A proline sits in the loop just past the end of an exposed β-strand on the target, an esterase from Mycobacteriales. Its rigid ring has no backbone NH to donate and offers a small nonpolar surface. That ring, the strand leading to it and the helices on either side form the site for a 93-residue minibinder.

Target sequence: MGADIPFQLIRPPGAPPNAPTVYLLNGAGGGEDGSGWLEETDALHFYADKRVNVLIPQRGSGTLYTDWIADDPQVGRPMWQTFLTKELPPVIDAALNTNGRNAIVGLSMSATSVLDLATAAPGLYRSVTSISGCAQTSTPVGQAAVRGIVYSSGADPDNMWGPAGSPLWAQHDPLVNAEKLRGTALYLSSGDGRAGKYDNEQSAPPGAPPVENRIVVGGAIEAGARFCTEAMAERLAALSIPATIHLPATGTHSWRYFQDELHRSWPTIDAGLHAGR

Starting binder sequence: DDDIDIDDRDDDFLRVRLRLRFDRDDDDDRLFVVRRFVYLSGGRLYTAENIRLERDPDGSFTLTADLRLDRRDDDDDDPDVFLLELTVRARRD

Here is the predicted structure of the unmutated complex.
């Protein structure tokens, strides 16, 4: 995609050589709006004692972190899948003297992306964590979810994977391609959209809309993610692919819940990075 | 660890040296540019000045930076950690 891609890198100074890497993707804003894992969560302190390299790519707002087939006035022609799966890992592995073992984590927009990337590059990721996203792209629900994200960013999803019905939508669909996730340590989660413990005035970030508005909008988004996550859990079970699935009774689409799921995902990530020593 | 060296001159100023290795077969020597460097240690947050990334004779890169104390809190037992903001050039083709 011919661009300079900013990254945030967390590296503990006591980490041994040959440490593995966790790729931690931001949501629909790509970190470009000042809102991302480091700004909204305790990720820096959380990973500080985990003996891993953590890379947080910046940019990619509305791109789904995929390769686009045509120029778009809003996003250009991004090649995020090629960049993340082919160009970046060898460079990072050499620069940081890693052991070549990778995990990838996503939320919201990138929760779909990380599953898609893993199915496109089998063997690249030992663990995939997908928080509050839709793991389908070619079904009516997947079309609504993915097209909605891309439209809300001002871009045209036809420039991404073609019109609805184009074969690229199914080729990028994690539900369709779930067999390719076999052998990967999987963590998937979604709240159900009802107000939970962080949906109150005391938890509001500065300048946030009234809590009632956040509950309605964030609840609707999370309910959609919940439907998709349940469908993916059923698909993985039907294929006898092991996965850790966390479906709490409440929760809306917000960073405080994503932080809880980041923490809960670590045992799955750790197991994937250290399996088969 | 010979990849990381921190020279503690006083409480408010540190010098860090961090080695980044690259494959010598890369055609593009400018794959990394470091824009920001933060070090958290013992409740102290340091921000970097005079960030330099220099190519070593063996093809690896050495990052050096002067760290200035930016913020302090009371919890001295926090784990040490580096936070770097860097840029990687994505290939056009």
């Amino acid at each position: 995609m011919g661009a300079d891609i900013p990254f945030q890198l967390i590296r503990p100074p006591g980490a041994p050589p040959n440490a593995p890497t966790v790729y931690l993707l931001n949501g629909a804003g790509g970190g470009e709006d000042g809102s991302g894992w480091l700004e909204e969560t305790d990720a820096l302190h959380f990973y500080a004692d985990k003996r891993v390299n953590v890379l947080i790519p910046q940019r990619g707002s509305g791109t789904l972190y995929t390769d686009w087939i045509a120029d778009d006035p809003q996003v250009g022609r991004p090649m995020w899948q090629t960049f993340l799966t082919k160009e970046l890992p060898p460079v990072i592995d050499a620069a940081l003297n890693t052991n070549g073992r990778n995990a990838i984590v996503g939320l919201s927009m990138s929760a779909t992306s990380v599953l898609d990337l893993a199915t496109a590059a089998p063997g690249l990721y030992r663990s995939v964590t997908s928080i509050s996203g839709c793991a389908q792209t070619s079904t009516p629900v997947g079309q609504a979810a993915v097209r909605g994200i891309v439209y809300s960013s001002g871009a045209d999803p036809d420039n991404m994977w073609g019109p609805a019905g184009s074969p690229l939508w199914a080729q990028h669909d994690p539900l369709v391609n779930a067999e390719k996730l076999r052998g990967t340590a999987l963590y998937l989660s979604s709240g159900d959209g009802r107000a939970g413990k962080y949906d109150n005035e005391q938890s509001a970030p500065p300048g946030a809309p009234p809590v009632e508005n956040r509950i309605v909008v964030g609840g609707a988004i999370e309910a959609g993610a919940r439907f998709c996550t349940e469908a993916m859990a059923e698909r993985l079970a039907a294929l006898s692919i092991p996965a850790t699935i966390h479906l709490p009774a409440t929760g809306t689409h917000s960073w405080r819940y994503f932080q809880d799921e980041l923490h809960r995902s670590w045992p799955t990530i750790d197991a994937g990075l250290h399996a088969g020593r | 660890d010979d990849d990381i060296d921190i020279d503690d001159r006083d409480d408010d100023f540190l010098r860090v040296r961090l080695r980044l290795r690259f494959d010598r077969d890369d055609d593009d020597d400018r794959l990394f540019v470091v824009r920001r460097f933060v070090y958290l240690s013992g409740g102290r947050l340091y921000t970097a000045e005079n960030i330099r990334l220099e190519r070593d004779p063996d093809g690896s890169f050495t990052l050096t930076a002067d760290l200035r104390l930016d913020r302090r809190d009371d919890d001295d037992d926090d784990p040490d950690v580096f936070l770097l903001e860097l840029t990687v050039r994505a290939r056009r083709d």

All structures and outcomes here come from computational prediction of the binding interface, and none is measured.

In the starting model, the binder's sixth strand runs antiparallel to the target's strand. Binder residues F82, L84, L86 and V88 make backbone hydrogen bonds with target R11, L9, F7 and I5, respectively, and the proline, target P13, lies at the F82 end of this ladder. Each round mutates the best design so far, called the reference, and is compared with it.

## Round 1: positions 32, 39 and 91

F32H+Y39H+R91Y is a predicted loss for binding. In the reference, binder F32 rests against target V91 and A95, and binder Y39 only grazes target P13. Binder R91 hydrogen-bonds through its backbone to target M1, G2 and E87, and also lies against E87.

The variant has no reliable docked model, so its new contacts are unknown. A polar histidine may suit the V91 and A95 surface poorly, and tyrosine removes a positive charge near E87, but these effects cannot be separated. The starting design remains the reference.

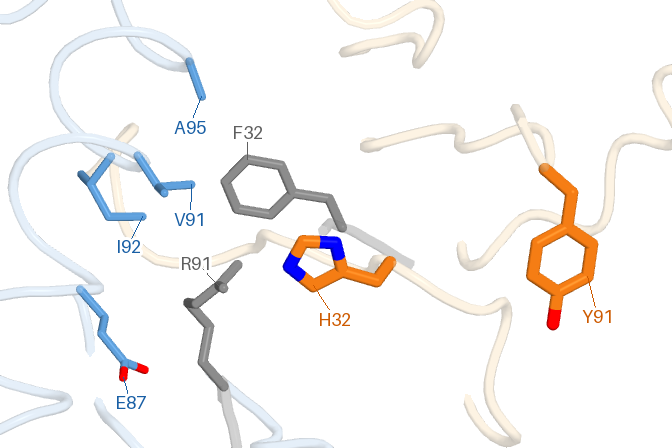
R91Y and F32H near target E87, V91, I92 and A95, with the variant laid onto the earlier pose, old side chains in gray, new ones in orange and target residues in blue. In every panel, a dashed line is a polar contact in that particular model; only those that persist from model to model count as bonds in the text.

## Round 2: positions 81 and 89

Against the reference, V81A+R89Q likely loses on binding. Binder V81 fits against target L44 and A48, while binder R89 forms a salt bridge with target D4. Alanine offers less nonpolar surface, and neutral glutamine cannot form a salt bridge, so the pair plausibly loosens both ends of the paired strand. Again the complex cannot be modelled with confidence, and neither mutation is kept.

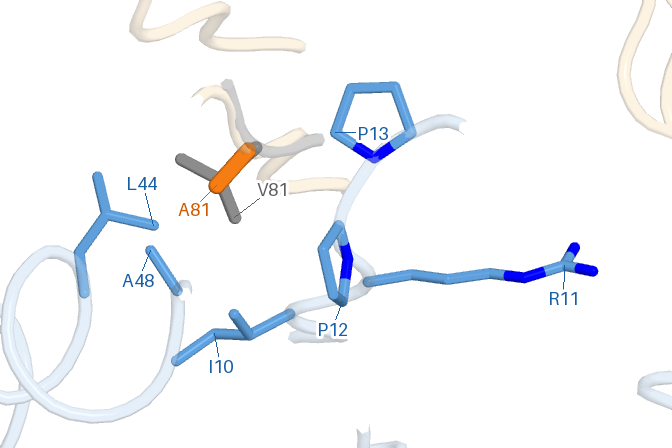
V81A beside target I10, R11, P12, P13, L44 and A48.

## Round 3: position 20

At first look, L20F seems to help predicted binding. On the binder's second strand, L20 only brushes target R11, A95 and L96, whereas F20 settles against L96. Binder L83 also gains contact with target L44. The larger, flat ring probably fills space beside the target helix that leucine leaves open. L20F enters the reference.

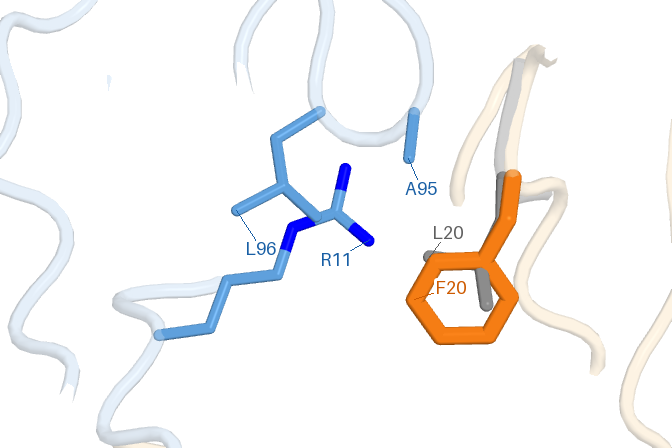
L20F beside target R11, A95 and L96.

## Round 4: positions 4, 18 and 90

The I4T+L18Q+A90V variant is a keeper, predicted to bind the target better. Binder position 4 touches target P13 as either isoleucine or threonine, and position 18 has no consistent target contact in either form.

The clearest change is at binder position 90, in the loop after the paired strand. A90 touches target M1 and F83 and makes backbone hydrogen bonds with G2 and A3. V90 gives up the links to that N-terminal tail, keeps F83 and reaches target E87 and V91. Elsewhere, binder Y39 closes on target P13 and binder R89 on target D4.

Seating a branched nonpolar side chain against the helix is a plausible source of the gain, although no variant isolates it. All three mutations carry forward.

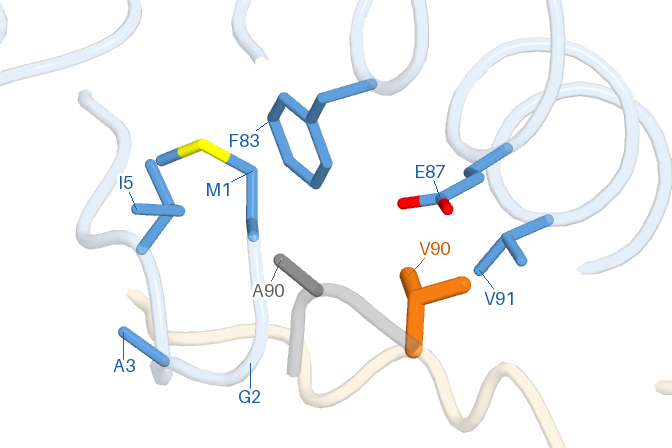
A90V among target M1, G2, A3, I5, F83, E87 and V91.

## Round 5: positions 82 and 92

Applied to this binder, F82L+R92E is predicted to be strongly detrimental to binding. Like F82, binder L82 makes the backbone hydrogen bond to target R11 and touches R11 and P13. Binder R92 only skims target E87, while E92 hydrogen-bonds to the backbone of target M1 and G2 and lies against M1 and E87. This brings two negative charges together. Binder L83 also loses target L44.

Charge repulsion and the loss of the aromatic ring are both candidate causes, and this round cannot distinguish them. The reference stands.

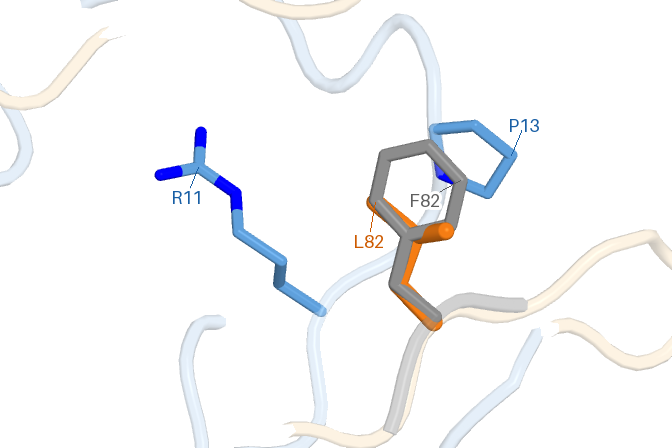
F82L next to target R11 and P13.

## Round 6: positions 79 and 82

The P79D+F82L variant, set against the reference, is predicted to be a much weaker binder. Binder P79 lies against target A48 and D49. D79 keeps A48 but puts its carboxylate near that of D49. Binder L82 retains the backbone bond to target R11 and the contact with P13, though it no longer rests against R11.

Binder I6 picks up target P13, while binder D78 loses its hydrogen bond to target H45 and binder L83 loses target L44. Repulsion may contribute again, but F82L is now common to two large losses. The variant is set aside.

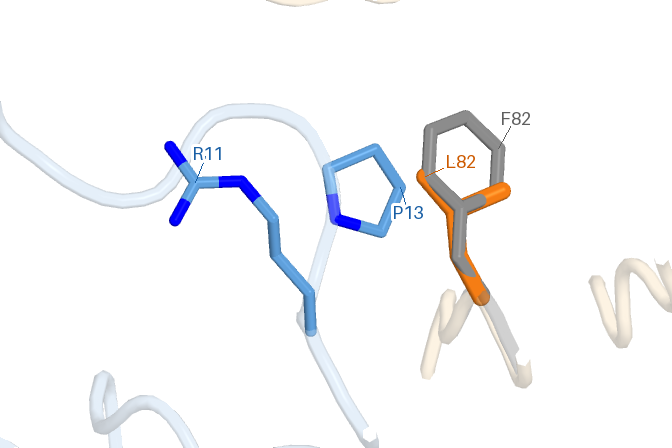
F82L, in the variant that also carries P79D, with target R11 and P13.

## Round 7: position 82

F82L on its own is a large predicted loss for binding, so it could account for much of the previous two results. The contacts do not explain the size of the effect: binder L82 keeps the backbone bond to target R11 and still touches R11 and P13. Elsewhere, binder E85 gains target Q8 and binder R30 loses target V91.

One reasonable inference is that the shape of the contact matters. An aromatic face can stack against a proline ring or lie along an arginine side chain in a way that branched leucine cannot. F82 stays.

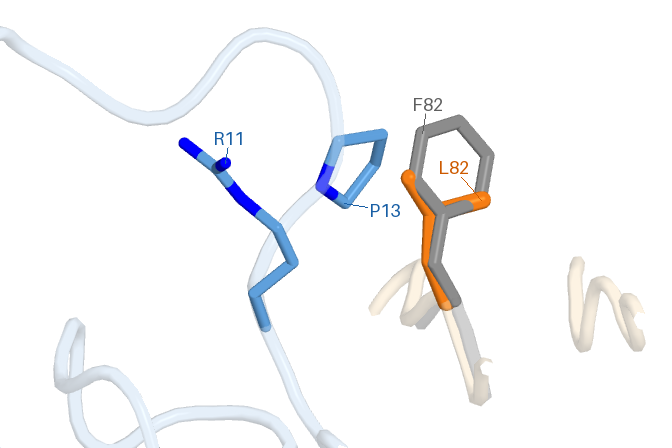
The single mutation F82L beside target R11 and P13.

## Round 8: positions 21, 80 and 82

Compared with the reference, R21E+D80R+F82D likely loses heavily on binding. Before mutation, binder R21 makes a backbone hydrogen bond with target A95 and touches N97, binder D80 sits against target P13, and binder F82 covers R11 and P13.

No dependable pose emerges for the variant. A small, charged aspartate at position 82 removes the ring and most of the nonpolar surface, which fits the leucine result. The two charge reversals may also contribute, and none of the three mutations is retained.

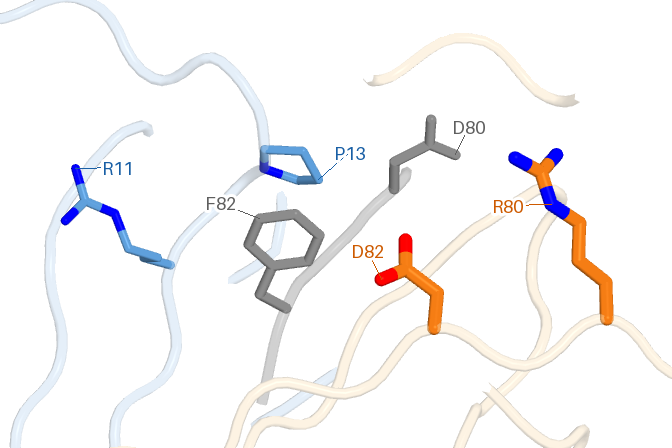
F82D and D80R near target R11 and P13, with the variant laid onto the earlier pose.

## Round 9: positions 78, 80 and 84

On a quick reading, D78Q+D80E+L84E seems to hurt predicted binding. Binder Q78 still touches target H45 but lacks the hydrogen bond that D78 makes to it. Binder E80 stays against target P13, and binder E84 keeps both the backbone bond and the contact with target L9. Binder T4 loses target P13, and binder P79 loses target D49.

Glutamate at position 84 puts a charge against a hydrophobic neighbor, which may be costly even with the strand pairing intact. The missing H45 bond is another possible cause. The reference is unchanged.

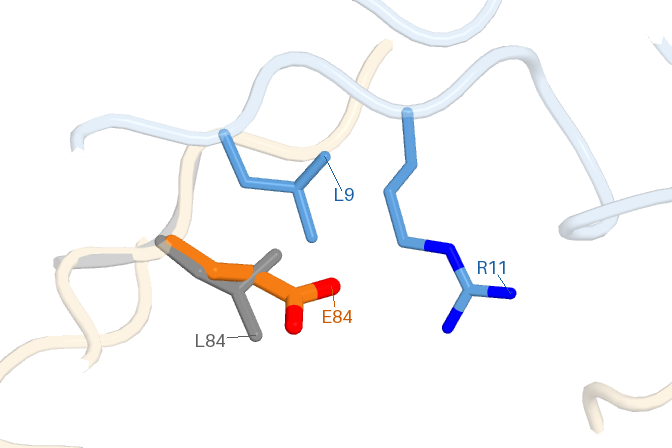
L84E beside target L9 and R11.

## Round 10: position 4

The T4K variant is one to drop, as it is predicted to bind the target worse. On the binder's first strand, T4 touches target P13, while K4 finds no lasting target contact. Binder D5 gains a hydrogen bond to the backbone of target G14, apparently too little to compensate.

Isoleucine and threonine both reach P13, and both are compact and β-branched. That shape probably suits this spot better than a long, flexible, charged lysine.

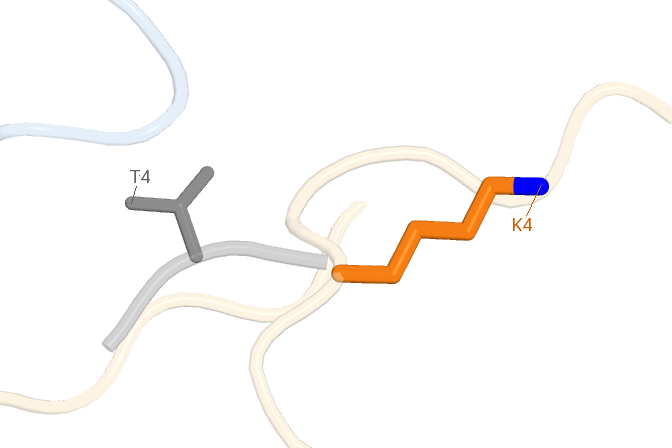
T4K, with the old binder laid onto the new pose and no target residue close enough to be drawn.

## Round 11: position 21

In this binder, R21D is predicted to be detrimental to binding. Binder R21 makes a backbone hydrogen bond with target A95 and lies against N97. D21 loses both and only grazes target A94 and A95, while binder R30 loses target V91.

A side-chain change can thus cost a backbone bond, presumably by shifting the loop. Exposed carbonyls at the end of a helix tend to favor a nearby positive charge over a negative one, which would also fit R21E in round 8. R21 stays.

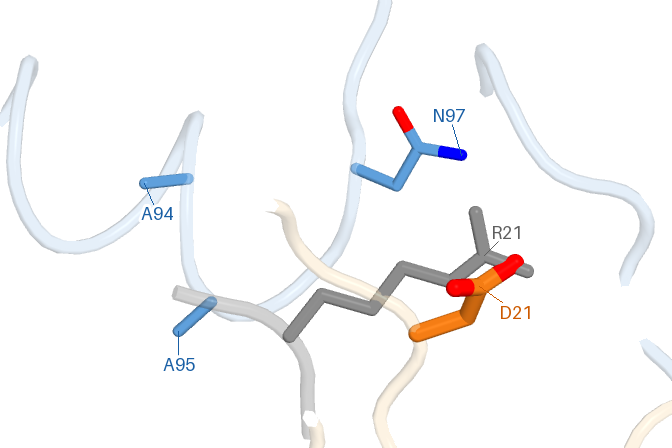
R21D near target A94, A95 and N97.

## Round 12: position 79

The P79K variant, set against the reference, is predicted to be a roughly equivalent binder. Binder P79 simply rests on target A48 and D49. K79 keeps A48, forms a salt bridge with D49 and hydrogen-bonds to the backbone of target H45, but binder D78 loses its own hydrogen bond to H45.

The gains and the loss may cancel, and salt bridges often add little where water competes for the charges. The mutation is not carried forward.

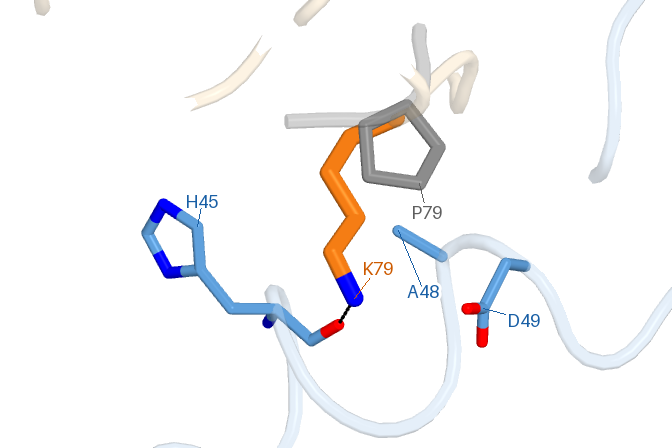
P79K beside target H45, A48 and D49.

## Round 13: positions 79 and 85

P79A+E85D is a predicted gain for binding. Binder A79 has only a faint contact with target A48, less than proline has, and binder position 85 merely brushes target F7 and Q8 with either acid.

The new interactions appear nearby. Binder D80 gains a backbone hydrogen bond with target A48, and binder D76 takes over from D78 in hydrogen-bonding to target H45, although D78 now sits near the like charge of target D49. Removing proline's constraint may let the loop settle differently, but E85D could share the credit. Both mutations join the reference.

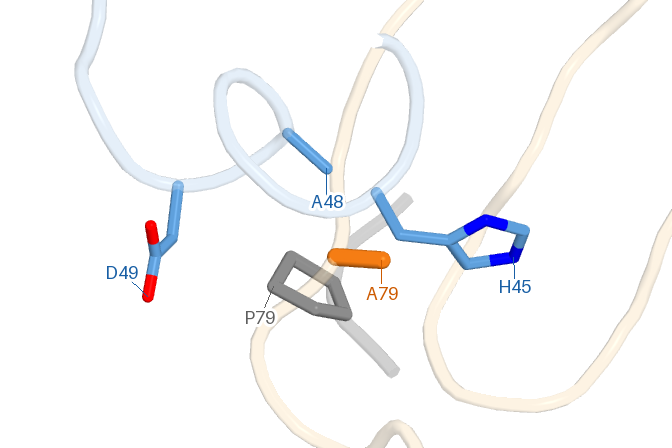
P79A near target H45, A48 and D49.

## Round 14: position 63

Against the reference, L63V likely wins on binding. This position, on the binder's fifth strand, has no steady contact with the target as either residue. The variant even loses the contacts of binder D1 with target G14 and binder R30 with target V91, along with the bond from binder D76 to target H45.

The contacts do not explain the gain. Valine favors β-strands and may steady the binder's fold, but that is conjecture. L63V is kept.

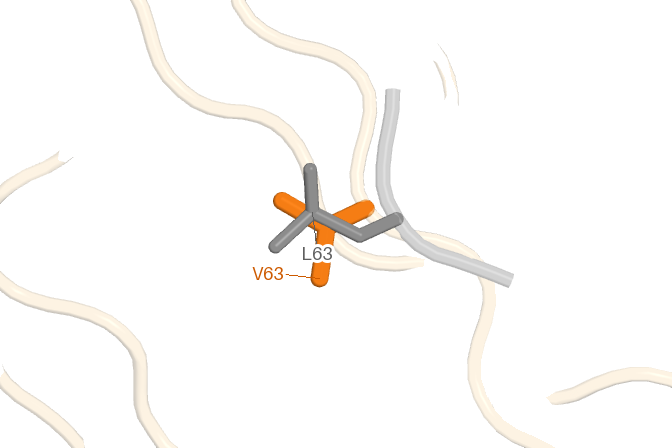
L63V, with no target residue close enough to be drawn.

## The final design

The best design overall carries I4T+L18Q+L20F+L63V+P79A+E85D+A90V. It is predicted to bind far better than the starting design, and its interface is modelled with confidence.

Final binder sequence: DDDTDIDDRDDDFLRVRQRFRFDRDDDDDRLFVVRRFVYLSGGRLYTAENIRLERDPDGSFTVTADLRLDRRDDDDDDADVFLLDLTVRVRRD

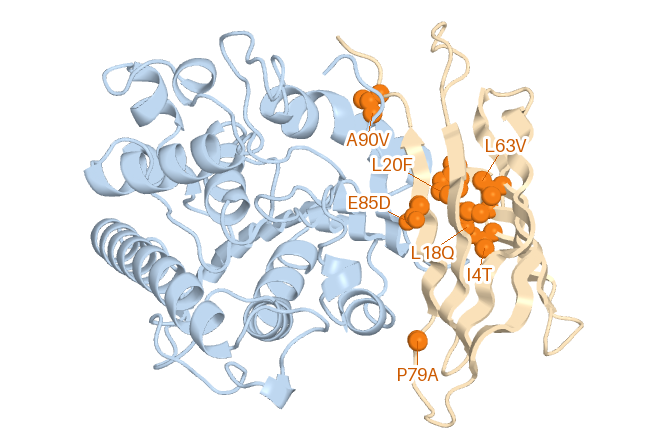
The whole final complex, with the target in pale blue, the binder in pale orange and side chains that differ from the start as orange spheres.

## What this target wants

The predictions favor a binder that pairs with the target's exposed strand, through backbone bonds from binder positions 82, 84 and 86 to target R11, L9 and F7. The clearest side-chain preference is for phenylalanine at binder position 82, against target P13, where even leucine is a large predicted loss. Binder V81, L83, L86 and V88 supply nonpolar contacts along the strand, though none is tested alone.

Around this core, the models favor an aromatic ring at binder position 20 against target L96, a compact side chain at position 4 beside target P13, and arginine at position 21 near target A95 and N97. With less certainty, they support valine at binder position 90 against target F83, E87 and L88, and arginine at position 89 opposite target D4. Binder position 79 tolerates proline, lysine or alanine, and the best design pairs alanine there with a backbone bond from binder D80 to target A48.

The predictions argue against losing the ring at binder position 82, or placing lysine at 4 or aspartate at 21. New acids facing target L9, D49 or E87 are also suspect, although each appears only alongside other mutations.